A phenylalanine at the end of a helix stood out in this site, with two of the binder's aromatic rings and a lysine gathered around it. It belonged to a regulator of ribonuclease activity B domain-containing protein from Bacteroidota, and the binder was an antibody Fv. Every structure and outcome here came from a prediction model's view of the interface, not from measurement.

Target sequence: MQTDLTQLKSIFIKMNEDGFDTKSSLKWSFYFIDTRKDKLELLFRELKDYNYVIEKFDFNKDDEWVLQVSKIDSLTPEKLHKRNIAFNELADFYDAKLYDGWDVEKL

Starting design: VH: EVQLVQSGAEVKKPGASVKVSCKASGYTLGFDYMHWVRQAPGQGLEWIGYIYPGKGRTTYRRKFQGRVTMTADTSTSTVYMELSSLRSEDTAVYYCARAAYDLDITPHLDYWGQGTLVTVSS VL: DVQVTQSPSSLSASVGDRVTITCRSSQSVDDSPYLNSLSWYLHKPGKAPQLLIYMISNRASGVPDRFSGSGSGTDFTLTISSLQPEDFATYYCQQNDNHRFTFGQGTKVEIK

Binder residues are marked HC (heavy chain) or LC (light chain) and numbered sequentially along each chain, not by an antibody scheme; unmarked residues are the target's. The phenylalanine was F93, approached by CDR-H1 and CDR-H2. CDR-H3 lay across the middle of the same helix, and CDR-L1 covered its other end. Each step was made on the best design so far, called the reference, and compared with it.

## Step 1: HC I105Q

HC I105, in CDR-H3, only grazed K82. With glutamine there, the design scored below the reference. So faint a contact did not explain the result, though the branched, nonpolar isoleucine may have helped shape the loop.

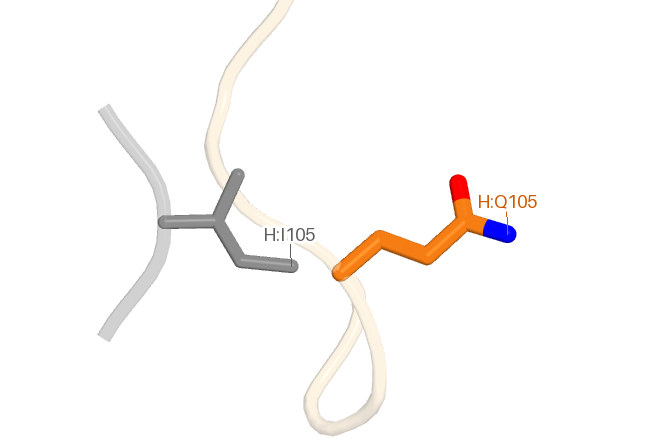
HC I105Q is shown with the old side chain gray and the new one orange; target residues, blue in close-ups, are too distant to appear here. Throughout, dashed lines are the polar contacts of just the one model drawn; the text goes by what most predictions agree on, which may be fewer bonds.

## Step 2: HC Y52W + HC K55Y + LC Y34D

In CDR-H2, HC Y52 and HC K55 both leaned on F93, and the lysine also made a salt bridge with D95 and a hydrogen bond to the D92 backbone. LC Y34, in CDR-L1, lay against E78, K79 and K82. The combination was predicted to be strongly deleterious. Losing either the salt bridge or the light-chain ring could have been responsible.

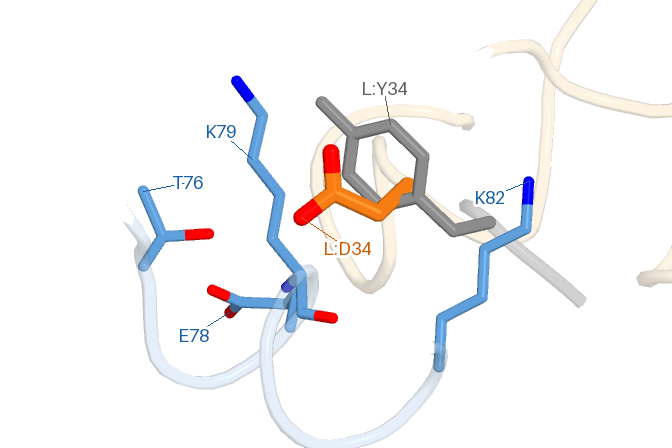
LC Y34D is shown with target T76, E78, K79 and K82.

## Step 3: HC F31P + HC Y52I + HC D102H

HC F31, in CDR-H1, touched E46, L90 and F93. HC Y52 also met F93, while HC D102, in CDR-H3, brushed Y50 and K82. This variant ranked far lower. It could not be placed reliably on the target, and the drop could not be assigned to any one mutation.

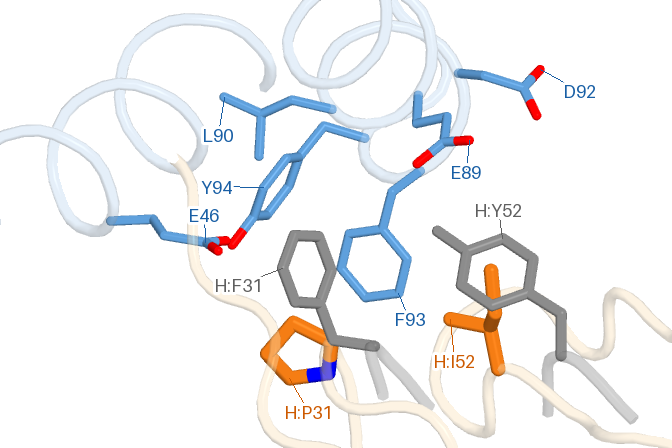
HC F31P and HC Y52I appear near target E46, L90 and F93.

## Step 4: HC D104W + LC Y34K + LC H99R

HC D104, in CDR-H3, formed a salt bridge with R83, LC Y34 covered E78, K79 and K82, and LC H99, in CDR-L3, had no lasting contact. The set was predicted to be very harmful. Each mutation made the binder more positive, which plausibly suited the basic patch of K79, K82 and R83 poorly.

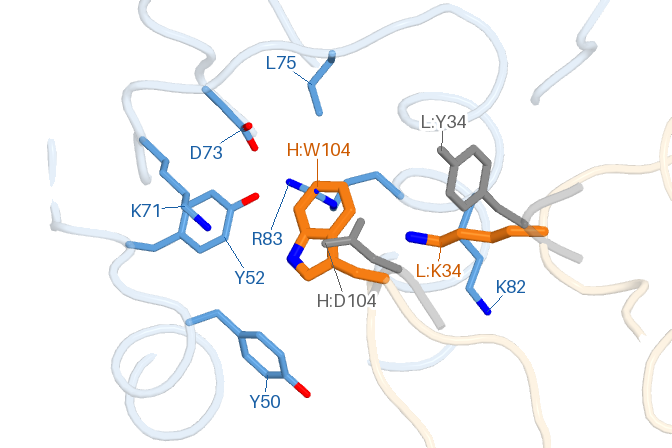
LC Y34K and HC D104W are drawn with target residues including Y50, K82 and R83.

## Step 5: HC D32N + HC Y101F + LC Y34R

HC D32, in CDR-H1, made no consistent contact. HC Y101, in CDR-H3, rested on A86 and hydrogen-bonded to its backbone, and LC Y34 lay on E78, K79 and K82. The design scored far below the reference. An arginine facing the target's lysines was one possible cause, though this step did not isolate it.

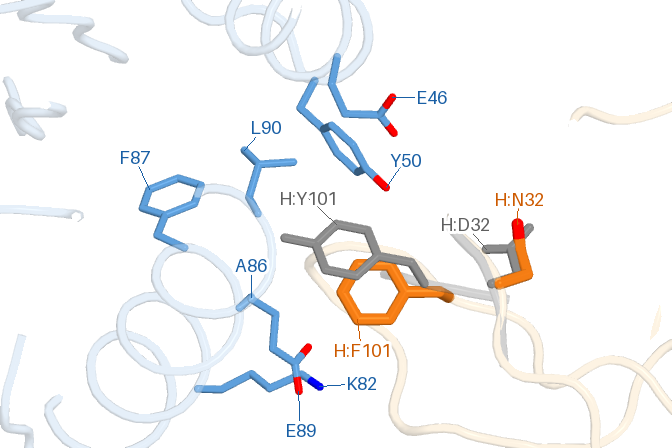
HC Y101F and HC D32N are shown near target Y50, A86 and L90.

## Step 6: HC F31W + HC K55D + LC Y34Q

These mutations enlarged the HC F31 ring beside L90 and F93, reversed the HC K55 charge that paired with D95, and took the LC Y34 ring off E78, K79 and K82. The variant ranked lower. No dependable pose emerged, but an aspartate near D92 and D95 would be expected to meet repulsion.

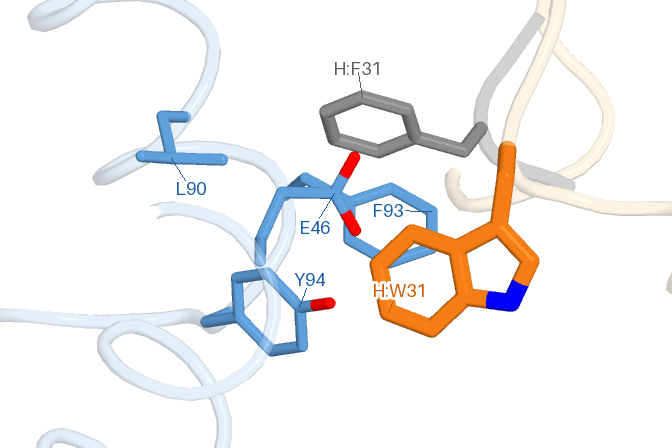
HC F31W appears with target E46, L90, F93 and Y94.

## Step 7: LC D31N

LC D31, in CDR-L1, made only glancing contact with L5, and asparagine kept its shape while removing its charge. The mutation was predicted to be strongly deleterious. Direct contacts offered no explanation; the charge may have steadied the loop or complemented the target's lysines from a distance.

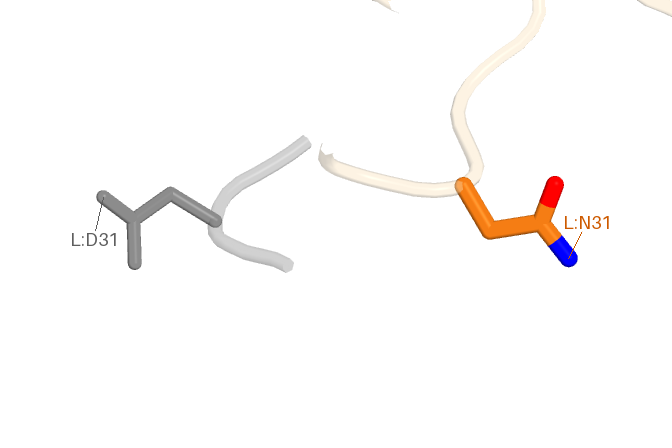
LC D31N is shown with no target residue close enough to draw.

## Step 8: HC Y52N + HC K55M + HC Y101I

HC Y52 and HC K55 flanked F93, the lysine also engaged D92 and D95, and HC Y101 sat on A86. With all three replaced, the design ranked far lower. Methionine could not preserve the salt bridge, and the smaller replacements for the tyrosines may have left gaps.

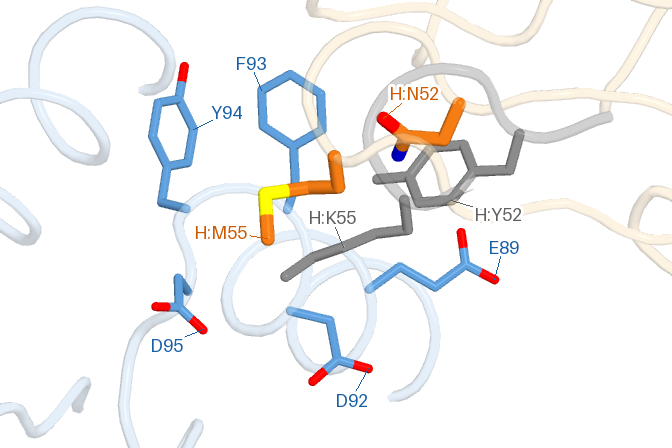
HC K55M and HC Y52N are drawn beside target D92, F93 and D95.

## Step 9: HC D102Q + HC L103T + LC H99R

HC L103, in CDR-H3, nestled among Y50, R83 and F87. HC D102 skimmed Y50 and K82, and LC H99 had no steady partner. Together the mutations were predicted to be harmful. Threonine, shorter and more polar than leucine, probably fitted that partly aromatic niche less well, although the other mutations may have contributed.

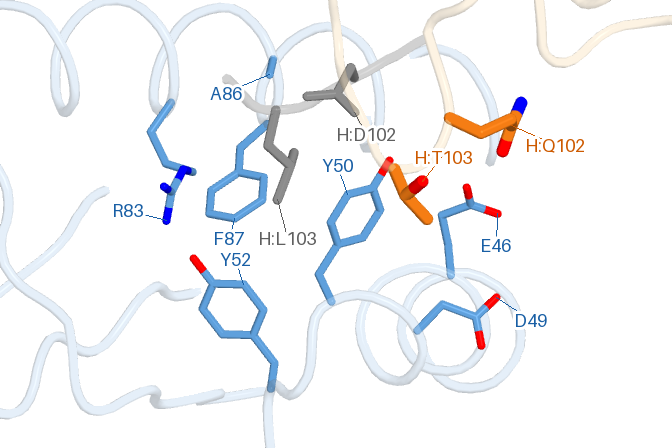
HC L103T and HC D102Q appear with target Y50, R83 and F87.

## Step 10: LC P33K

LC P33, in CDR-L1, rested against E78. Lysine in its place scored far below the reference. A nearby glutamate was thus no guarantee that a positive charge would help. Proline's compact ring and restricted backbone may have held this loop in shape.

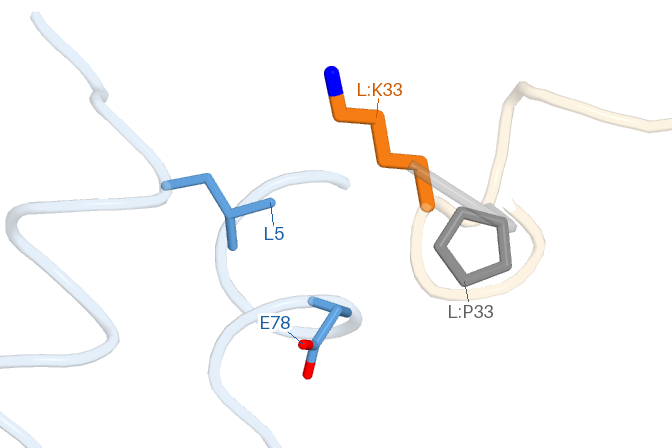
LC P33K is shown beside target L5 and E78.

## Step 11: HC F31L + HC D102V + LC Y34Q

HC F31 contacted E46, L90 and F93, HC D102 lay just within reach of Y50 and K82, and LC Y34 spanned E78, K79 and K82. The combination was predicted to be very harmful. Every variant lacking LC Y34 had fallen behind, suggesting that its broad ring suited those long side chains, but it was never mutated alone.

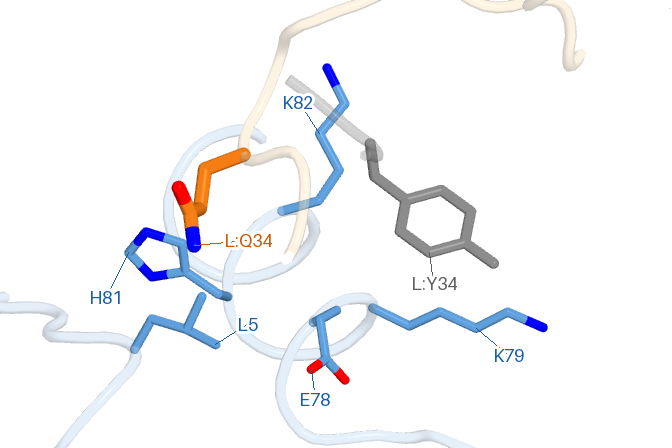
LC Y34Q is drawn with target E78, K79, H81 and K82.

## Step 12: HC Y101F

The reference was still the starting design, in which HC Y101 touched A86 and hydrogen-bonded to its backbone. Removing only the hydroxyl was predicted to be beneficial, and this variant became the reference.

HC F101 packed against both A86 and L90, and its backbone hydrogen-bonded to Y50. Nearby, HC L103 gained contact with target Y52. Freed of the hydroxyl, the ring probably settled better on this nonpolar stretch of helix. The loss in step 5 therefore seemed to involve the accompanying mutations.

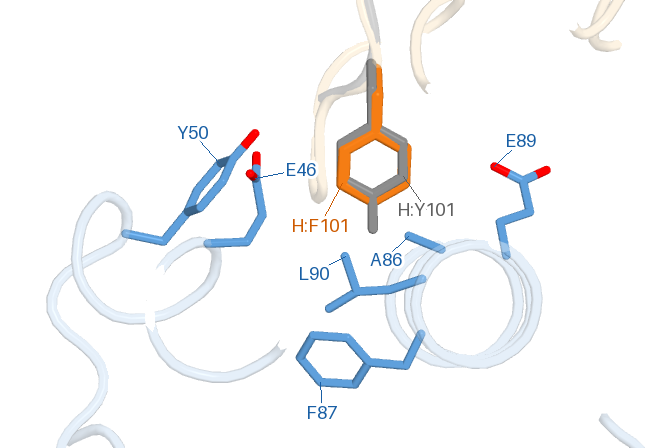
HC Y101F appears among target Y50, A86, F87 and L90.

## Step 13: HC F31P

HC F31, which had reached E46, L90 and F93, was replaced by proline alone. The design ranked higher, and the mutation was carried forward with HC Y101F.

Proline retained the contacts with L90 and F93. Around it, HC Y33 came to rest on E89, HC F101 on Y50, and HC K55 shifted its packing from F93 to D95. A compact, rigid residue may have let the loops seat more comfortably. The same mutation had been part of step 3, a reminder that a combination says little about each member.

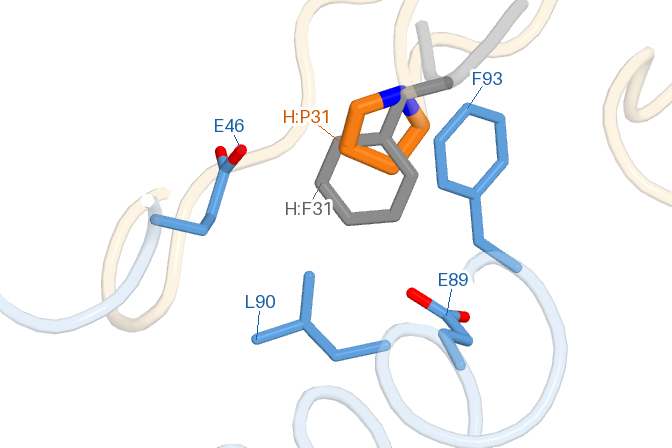
HC F31P is shown with target E46, E89, L90 and F93.

## Step 14: HC F101Y + HC D104G + LC L35V

HC F101 now lay on Y50, A86 and L90, HC D104 paired with R83, and LC L35, in CDR-L1, touched K82 and I85. The variant scored far below the reference and was dropped. It undid the favorable change of step 12, while glycine removed a salt bridge and may have loosened CDR-H3.

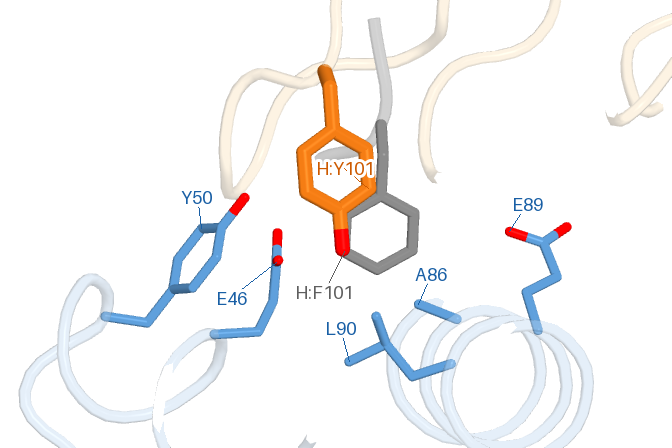
HC F101Y is drawn near target Y50, A86 and L90.

## Step 15: HC Y33R + HC Y52I + LC L35V

HC Y33, in CDR-H1, touched and hydrogen-bonded to E89. HC Y52 bonded to the E89 backbone and leaned on F93, and LC L35 met K82 and I85. The set was predicted to be helpful, and all three mutations entered the reference.

HC R33 formed a salt bridge with E89, HC I52 maintained the packing on F93, and LC V35 kept I85 while letting go of K82. LC H99 gained a hydrogen bond to E89. HC K55 traded its packing on D92 and D95 for F93 and again bonded to the D92 backbone. Giving E89 a charged partner was a plausible source of the gain, but no mutation was isolated.

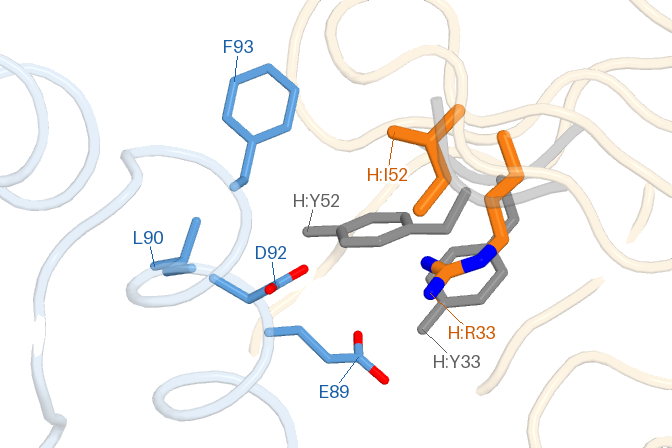
HC Y52I and HC Y33R appear with target E89, L90, D92 and F93.

## Step 16: LC V35S

LC V35, which sat against I85, became serine. This ranked lower, so valine stayed. Serine made no steady contact, and its neighbors also lost packing, LC P33 with E78 and LC Y34 with K79. A nonpolar side chain on I85, whether leucine or valine, probably helped hold CDR-L1 against the helix.

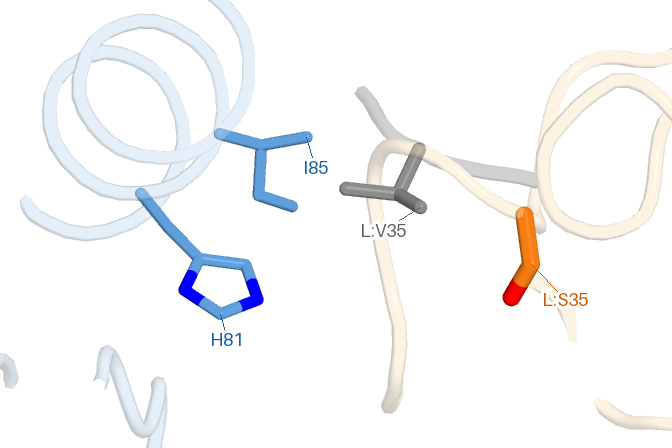
LC V35S is shown beside target H81 and I85.

## The best design and what the target favored

The best design came from step 15 and ranked far higher than the start. It carried HC F31P + HC Y33R + HC Y52I + HC Y101F + LC L35V.

Final design: VH: EVQLVQSGAEVKKPGASVKVSCKASGYTLGPDRMHWVRQAPGQGLEWIGYIIPGKGRTTYRRKFQGRVTMTADTSTSTVYMELSSLRSEDTAVYYCARAAFDLDITPHLDYWGQGTLVTVSS VL: DVQVTQSPSSLSASVGDRVTITCRSSQSVDDSPYVNSLSWYLHKPGKAPQLLIYMISNRASGVPDRFSGSGSGTDFTLTISSLQPEDFATYYCQQNDNHRFTFGQGTKVEIK

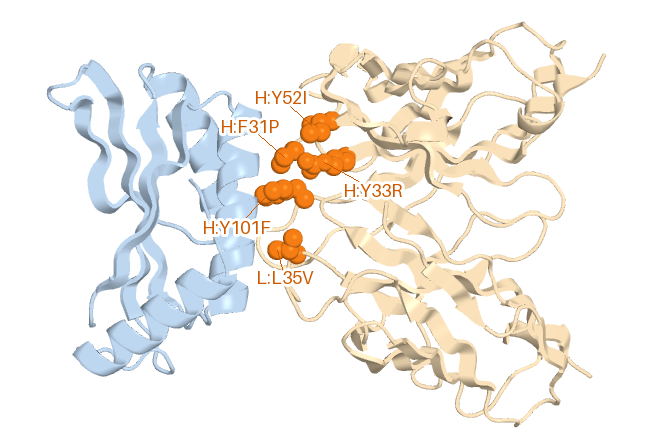
The whole final complex is shown with the target pale blue, the binder pale orange and the side chains that differ from the start as orange spheres.

The predictions favored nonpolar side chains along the helix: proline at HC 31 against L90 and F93, and phenylalanine rather than tyrosine at HC 101 over A86 and L90. Single mutations supported both choices, as well as valine over serine at LC 35, against I85. HC I52 on F93 and HC L103 among Y50, R83 and F87 completed this surface.

Around it, the favored design matched charges, with HC R33 facing E89, HC R57 facing D92, HC K55 facing D95 and HC D104 facing R83, while LC H99 gave E89 a hydrogen bond. These preferences rested on modelled contacts and combined mutations, so they were less certain.

The predictions also favored keeping LC P33 and, more tentatively, the LC Y34 ring over E78, K79 and K82. They argued against extra positive charge near that lysine-bearing end of the helix, an acid near D92 and D95, and small polar residues at the nonpolar contacts. Even LC D31 and HC I105, which hardly touched the target, ranked higher than their amide replacements.